Client: What is the target, and where is the site?

Consultant: It is an EFR1 family ferrodoxin from Eubacteriales, possibly just one domain of it. The site spans strands, neighbouring loops and helix ends.

Client: The target sequence is: MLFYFTGTGNSLFVARQIEEHPISIPQVIHQENLEFSAERIGVAAPIYGHEVPPMVKEFLKRGTFHTDYFYMVLTYGNRHGGAAELAKQLCDECGIAVRYINVIQMVDNWLPGFVKRYARPRRFD

The starting binder, a nanobody, is: QVQLQESGGGLVQAGSSLRLACAATGSTISNRAVGWYRQAPGKQRGMVAIILTSGSLNYADSVKGRFTISRDNAKNTVYLQMNSLKPEDTATYYCHAGDLGRRIVVNGAGGYWGQGTQVTVSS

Here is the predicted structure of the unmutated complex.
């Protein structure tokens, strides 16, 4: 089960490499009960100013996640400074034991060549 | 404070059925997410089946179509019906109930665990 938020489509593109039918956070955030269960639950989102978007923060704060493995995939264009550490801290404040965070630099959508510069996986136990 | 006690485990042959029960005392569990988890020696504890506060059900892929979780609110008890048992289902089975109003990522943070019941399936 993989949830996503996307601004330019980068996070959806990455989410679809992991899961055939990812679930849009904007489509579910209006539900009164944000309770989910799966063997693996993930969140894919862009990074704005080293943080996830406000709607993603709301989702993590309101959500109840019953899973064996919670992970995040974060996308950014030019800046990432400590994004994995900030996302880990946000999950901890939300009572979510995140097991894996990957921070991926995406090619700027105005450049003709696609160049994947970095994947920086962080595992937590 | 919730106390959970599992029962119904045992040694059975492959293809047999077992029914596990998780009896709760000290507080009601009808407003809690309640799940069955299992741990084989040398493996991490994994989710088997869960019933959410909404009544929605979820199962691990390895048990779908064979196992059924159910709740009896009058008895404050959750059951796991296990059909078509396989040797790979051999594990200690644990009941878990979530805290009220607390969000929980699985691995027992912020919830209540039973002591476990052994299920052994011989070929």
């Amino acid at each position: 089960m993989l949830f996503y938020f996307t601004g330019t489509g980068n996070s959806l593109f990455v989410a679809r490499q992991i899961e055939e039918h990812p679930i849009s956070i904007p489509q579910v955030i209006h539900q009164e009960n944000l309770e989910f269960s799966a063997e693996r639950i993930g969140v894919a989102a862009p990074i704005y100013g080293h943080e996830v978007p406000p709607m993603v923060k709301e989702f993590l704060k309101r959500g109840t996640f019953h899973t064996d493995y919670f992970y995040m995939v974060l996308t950014y264009g030019n800046r990432h400074g400590g994004a994995a550490e900030l996302a880990k801290q946000l999950c901890d404040e939300c009572g979510i034991a995140v097991r894996y965070i990957n921070v991926i630099q995406m090619v700027d959508n105005w450049l003709p060549g696609f160049v994947k510069r970095y994947a920086r996986p962080r595992r937590f136990d | 404070q919730v106390q959970l006690q599992e029962s119904g485990g045992g040694l059975v042959q492959a293809g047999s059925s077992l029914r596990l029960a998780c009896a709760a005392t000290g507080s009601t569990i009808s407003n809690r997410a309640v799940g069955w988890y299992r741990q084989a020696p040398g493996k991490q504890r994994g989710m088997v089946a869960i019933i959410l506060t909404s009544g929605s059900l979820n199962y691990a892929d390895s048990v779908k179509g064979r196992f059924t979780i159910s709740r009896d609110n009058a008895k404050n008890t959750v059951y796991l019906q296990m059909n078509s048992l396989k040797p790979e289902d051999t594990a200690t089975y644990y009941c878990h109930a979530g805290d009220l109003g607390r969000r929980i990522v699985v691995n027992g943070a912020g919830g209540y665990w039973g002591q476990g019941t052994q299920v052994t399936v011989s070929s």

Consultant: Numbering runs sequentially along each chain, with no antibody scheme. All structures and outcomes here are computed predictions, not measurements. Every edit is to the binder, and each design is compared with the reference, the best so far, initially your starting nanobody.

Client: Classify the effect of isoleucine 50 to glutamine with threonine 53 to asparagine: enhancing, neutral or detrimental?

Consultant: Detrimental, as predicted. In CDR2, Ile50 rests against target His66, while Thr53 hydrogen-bonds to target Glu35 through both backbone and side chain. The variant has no reliable pose, so its contacts are unknown.

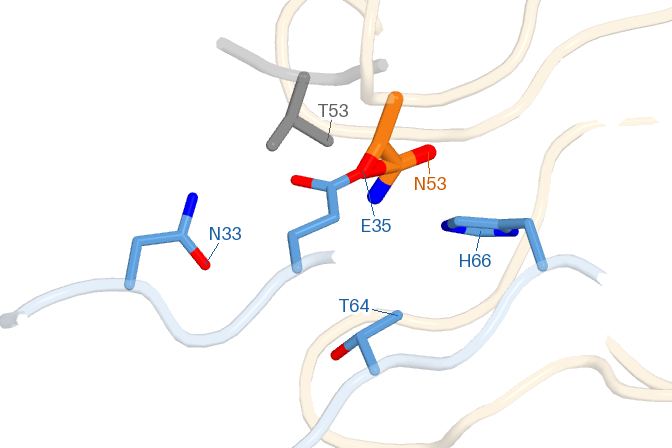
Threonine 53 to asparagine near target Glu35 and His66, with the old side chain gray, the new orange and target residues blue. Here and below, any dashes link polar atoms that lie close in one sampled model; a bond that most other predictions lack is treated as absent in the text.

Client: Is isoleucine 50 to asparagine with leucine 52 to aspartate expected to keep, gain or lose binding?

Consultant: It is expected to lose binding, and cannot be placed confidently. Leu52, also in CDR2, lies against target Glu35, Ser37 and His66. Aspartate would bring negative charge beside Glu35, which may contribute.

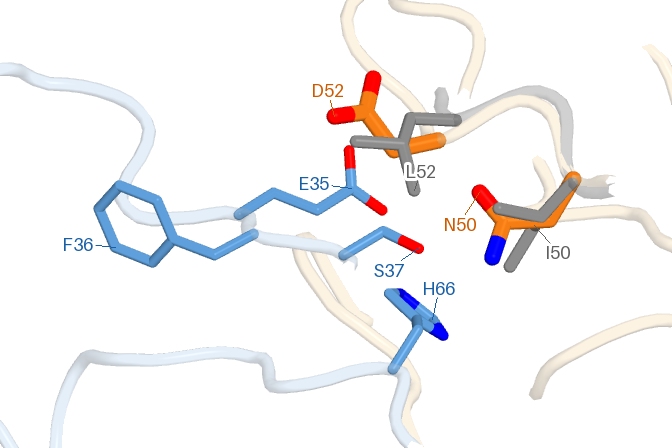
Leucine 52 to aspartate and isoleucine 50 to asparagine, overlaid on the reference pose near target Glu35 and His66.

Client: How is binding affected by leucine 52 to phenylalanine with asparagine 58 to glutamine?

Consultant: Negatively, in the prediction. CDR2's Asn58 hydrogen-bonds to the backbone of target Ser37. A longer amide might overshoot, or the ring at 52 might crowd its neighbours, but no dependable pose emerges to tell.

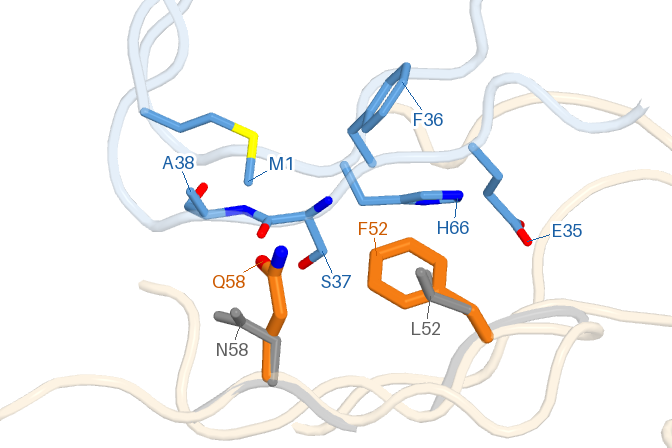
Leucine 52 to phenylalanine and asparagine 58 to glutamine, overlaid on the reference pose near target Glu35 and Ser37.

Client: I'm considering leucine 52 to isoleucine with asparagine 107 to arginine. Worth it?

Consultant: Probably, yes. A gain is predicted, and this becomes the reference. In CDR3, Asn107 only grazes target Asp68. Arg107 packs against it and forms a backbone-to-backbone hydrogen bond with target Thr67, which may outweigh sitting near the target's positive Arg99. Ile52 keeps Glu35 and His66 but loses Ser37. Neither edit can claim the gain alone.

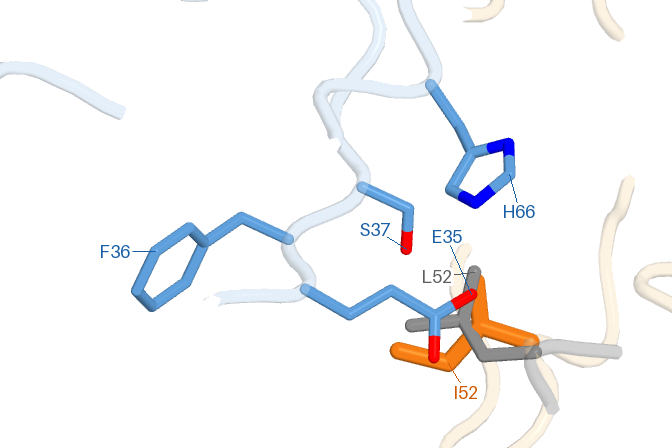
Leucine 52 to isoleucine near target Glu35, Ser37 and His66.

Client: Does arginine 103 to histidine with valine 105 to asparagine make the association less stable?

Consultant: Yes, much less stable in the prediction, with no trustworthy pose. Both sit in CDR3. Arg103 hydrogen-bonds to the target backbone at Leu60, Lys61, Gly63 and Cys94, a spread that the shorter histidine probably cannot match. Val105 leans on target His66 and pairs backbones with Thr67.

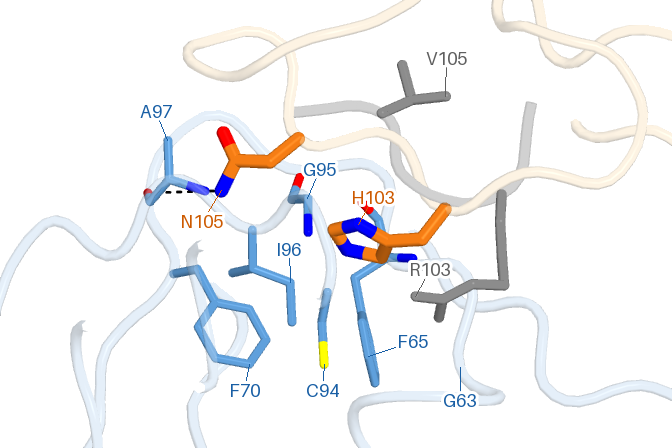
Arginine 103 to histidine and valine 105 to asparagine near target Gly63, Phe65 and Cys94.

Client: How would you classify isoleucine 52 to methionine, isoleucine 104 to leucine and valine 105 to leucine?

Consultant: Strongly detrimental, by prediction, and the pose is uncertain. CDR3's Ile104 sits against target Gly95 and Ile96. All three edits stay hydrophobic but remove branching next to the backbone, which favors extended strands, so shape may matter.

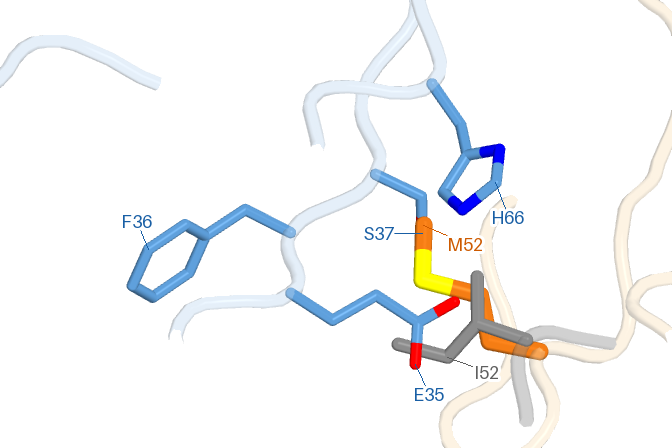
Isoleucine 52 to methionine, overlaid on the reference pose near target Glu35 and His66.

Client: Should isoleucine 52 to valine, arginine 103 to histidine and arginine 107 to proline keep, gain or lose binding?

Consultant: A large loss is expected, with no settled pose. Valine shortens the side chain facing target Glu35, and histidine again replaces Arg103's long reach. Proline has no backbone NH and could disturb the pairing with target Thr67.

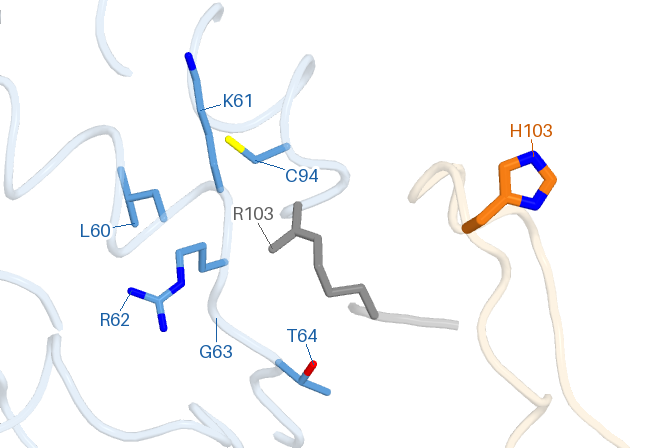
Arginine 103 to histidine, overlaid on the reference pose near target Leu60, Lys61, Gly63 and Cys94.

Client: What happens to binding with asparagine 58 to isoleucine and arginine 107 to tyrosine?

Consultant: It falls sharply in the prediction. Isoleucine's side chain cannot hydrogen-bond to target Ser37, and tyrosine removes the positive charge beside target Asp68. Either could matter, but the variant's placement is unresolved.

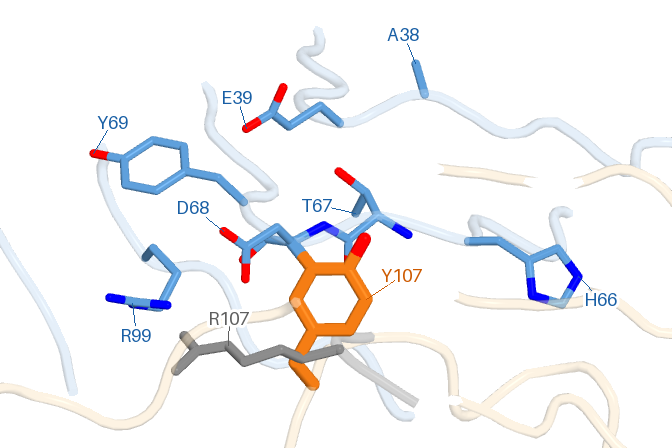
Arginine 107 to tyrosine near target Thr67, Asp68 and Arg99.

Client: Is asparagine 58 to aspartate with isoleucine 104 to valine worthwhile?

Consultant: Probably not; binding is predicted to fall, and the pose is unreliable. Aspartate lacks the amide donor that Asn58 presumably offers target Ser37, while valine has one less carbon to lay against target Gly95 and Ile96.

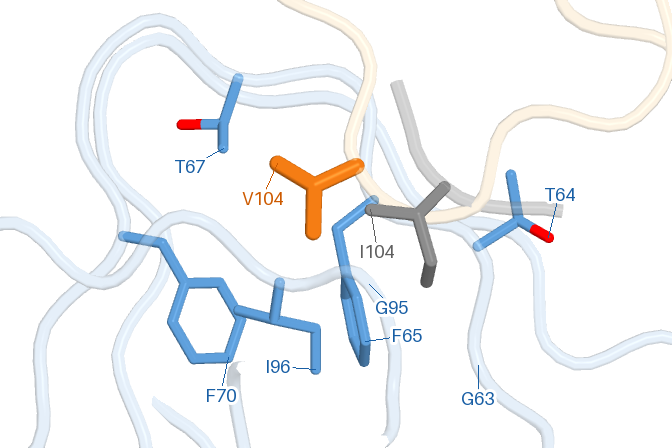
Isoleucine 104 to valine near target Phe65, Gly95 and Ile96.

Client: Do isoleucine 50 to serine, threonine 53 to leucine and arginine 107 to asparagine destabilize the association?

Consultant: Yes, greatly, as modelled, leaving no credible pose. Serine offers target His66 less surface, leucine has no hydroxyl for target Glu35, and Asn107 reverses an edit carried forward earlier. Their shares cannot be separated.

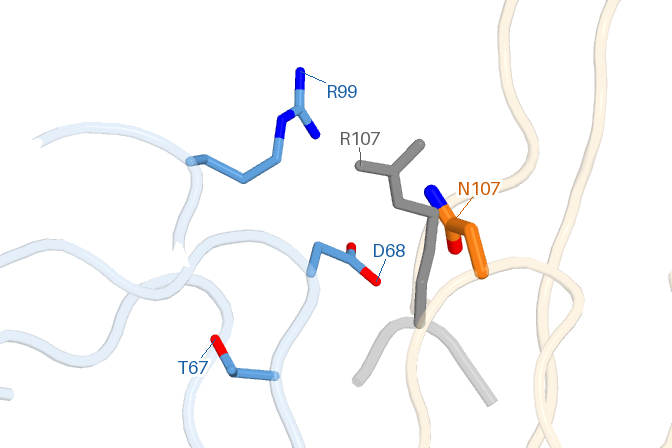
Arginine 107 to asparagine, overlaid on the reference pose near target Thr67, Asp68 and Arg99.

Client: Is isoleucine 52 to threonine with arginine 103 to lysine enhancing, neutral or detrimental?

Consultant: Strongly detrimental in the prediction, without a convincing pose. Threonine makes the contact with target Glu35 and His66 smaller and more polar. Lysine keeps the charge, but its single amine probably cannot bridge several target backbone groups as arginine does.

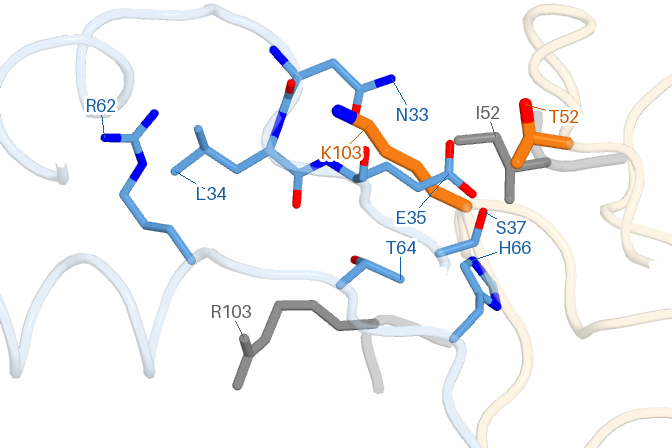
Arginine 103 to lysine and isoleucine 52 to threonine, overlaid on the reference pose near target Glu35, Arg62 and Thr64.

Client: Would you expect alanine 33 to threonine with threonine 53 to tyrosine to keep, gain or lose binding?

Consultant: I expect a large loss. Ala33, in CDR1, just brushes target Glu35 and His66. Both edits add bulk there, and tyrosine's hydroxyl may lie too far out for Glu35, though no firm pose confirms this.

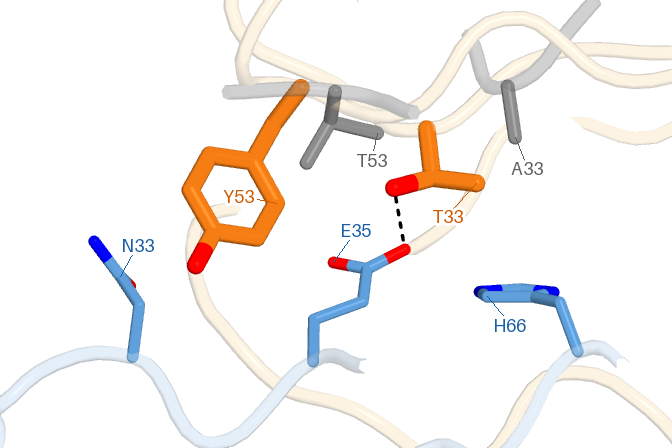
Threonine 53 to tyrosine and alanine 33 to threonine near target Asn33, Glu35 and His66.

Client: How does binding respond to isoleucine 50 to valine, glycine 98 to serine and valine 106 to isoleucine?

Consultant: Positively, by prediction, so all three enter the reference. Val50 gives up target His66 and skims Ser37. In CDR3, position 98 has no lasting target contact before or after, while Ile106 adds light touches on target Asp68 and Phe70 to those on Thr67 and Ala97. Such faint contacts hardly explain the gain.

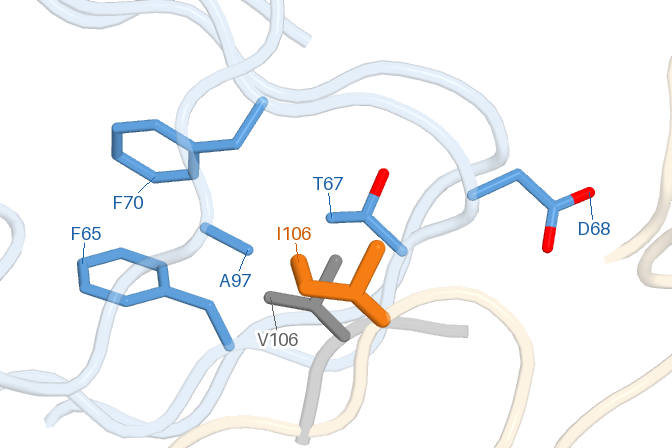
Valine 106 to isoleucine near target Thr67, Asp68, Phe70 and Ala97.

Client: What about serine 54 to asparagine with glycine 101 to arginine? Worth it?

Consultant: Probably, yes. Binding is predicted to improve, and both join the reference. CDR2's position 54 loses a faint contact with target Asn33 and keeps one with Glu35. CDR3's position 101 has no consistent target contact either way. Binder Arg103 gains packing against target Gly63, so the effect may be indirect.

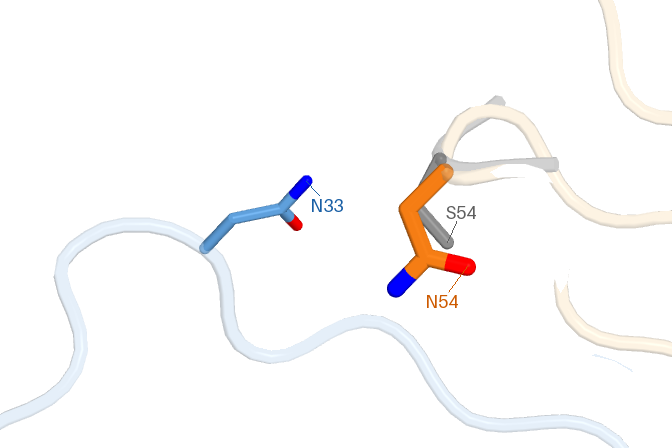
Serine 54 to asparagine near target Asn33.

Client: Does arginine 103 to lysine with isoleucine 104 to phenylalanine make the association less stable?

Consultant: Yes, it is predicted to be less stable. Lys103 keeps the reference's backbone pairing with target Phe65 but loses the bonds to Leu60, Lys61, Gly63 and Cys94. Phe104 adds target Phe70 and Ala97 to Ile104's contacts, and binder Ile106 packs against Thr67 and Asp68. The extra packing apparently cannot replace those hydrogen bonds.

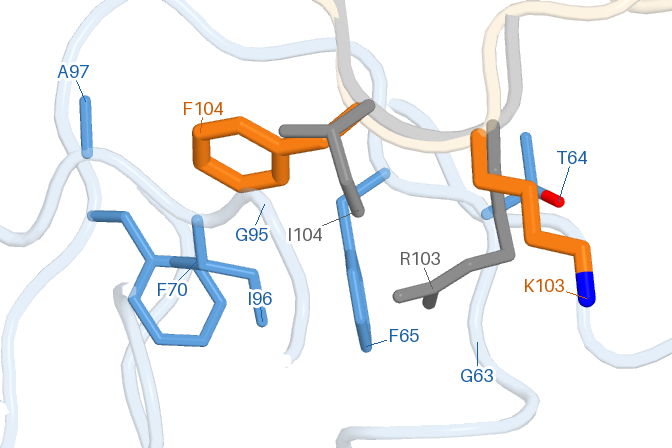
Arginine 103 to lysine and isoleucine 104 to phenylalanine near target Gly63, Phe65, Phe70 and Ile96.

Client: Classify asparagine 58 to glycine, arginine 103 to lysine and arginine 107 to glycine.

Consultant: Detrimental, as computed. Gly58 loses packing against target Ser37 and Ala38, though binder Val50 gains some on Ser37. Of arginine's four backbone partners, Lys103 keeps only target Lys61, and its own backbone bonds to Thr64 instead of Phe65. Gly107 still pairs with target Thr67 but loses Asp68. The backbone alone seems insufficient.

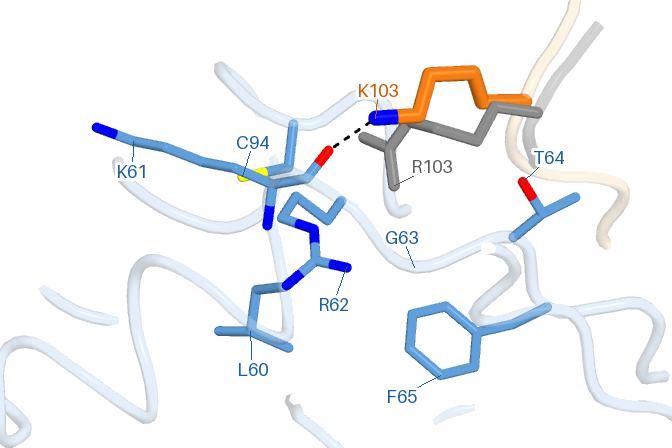
Arginine 103 to lysine near target Leu60, Lys61, Gly63 and Cys94.

Client: Is threonine 53 to serine with leucine 57 to proline likely to keep, gain or lose binding?

Consultant: A gain is predicted, making this the reference. Ser53 keeps both hydrogen bonds to target Glu35 while shedding threonine's packing. CDR2's position 57 makes no stable target contact before or after. Binder Val50 settles against target Ser37, while Ile52 loses His66 and Arg103 loses Thr64. The contacts leave the gain unexplained, though proline might stiffen the loop.

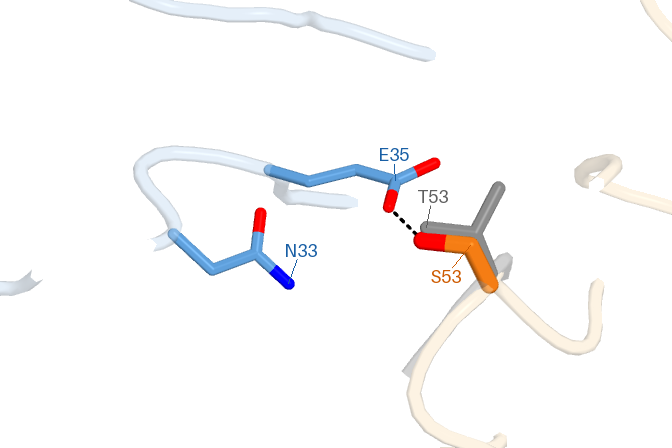
Threonine 53 to serine near target Asn33 and Glu35.

Client: Which design is best overall?

Consultant: That last one, predicted to bind far better than the start, with a confidently modelled interface. It carries Val50, Ile52, Ser53, Asn54, Pro57, Ser98, Arg101, Ile106 and Arg107.

Its sequence is: QVQLQESGGGLVQAGSSLRLACAATGSTISNRAVGWYRQAPGKQRGMVAVIISNGSPNYADSVKGRFTISRDNAKNTVYLQMNSLKPEDTATYYCHASDLRRRIVIRGAGGYWGQGTQVTVSS

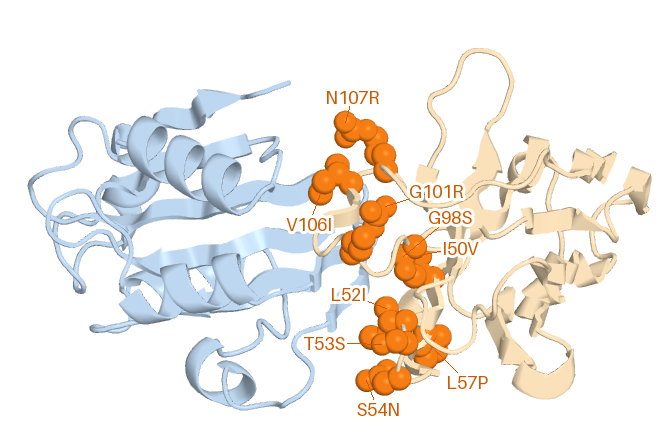
The whole final complex, with the target pale blue, the binder pale orange and side chains that differ from the start as orange spheres.

Client: What does this target want from a binder?

Consultant: In CDR3, the predictions favor arginine at 103, reaching the target backbone at Leu60, Lys61, Gly63 and Cys94. They favor branched hydrophobic side chains next: Ile104 against target Phe65, Gly95 and Ile96, and Val105 against His66. Binder positions 103, 105 and 107 pair backbones with target Phe65 and Thr67, and Arg107 lies against Asp68.

In CDR2, they favor a small hydroxyl at 53 for target Glu35, isoleucine at 52 beside it, and Val50 and Asn58 against target Ser37. The binder's framework residues Met47 and Asp61 also contact target Asp68 and Glu39 respectively, but neither is varied.

The predictions disfavor lysine or histidine at 103, polar residues at 50 and 52, larger residues at 53, and replacing Asn58, Ile104, Val105 or Arg107. Since edits always come in combination, each preference is an inference.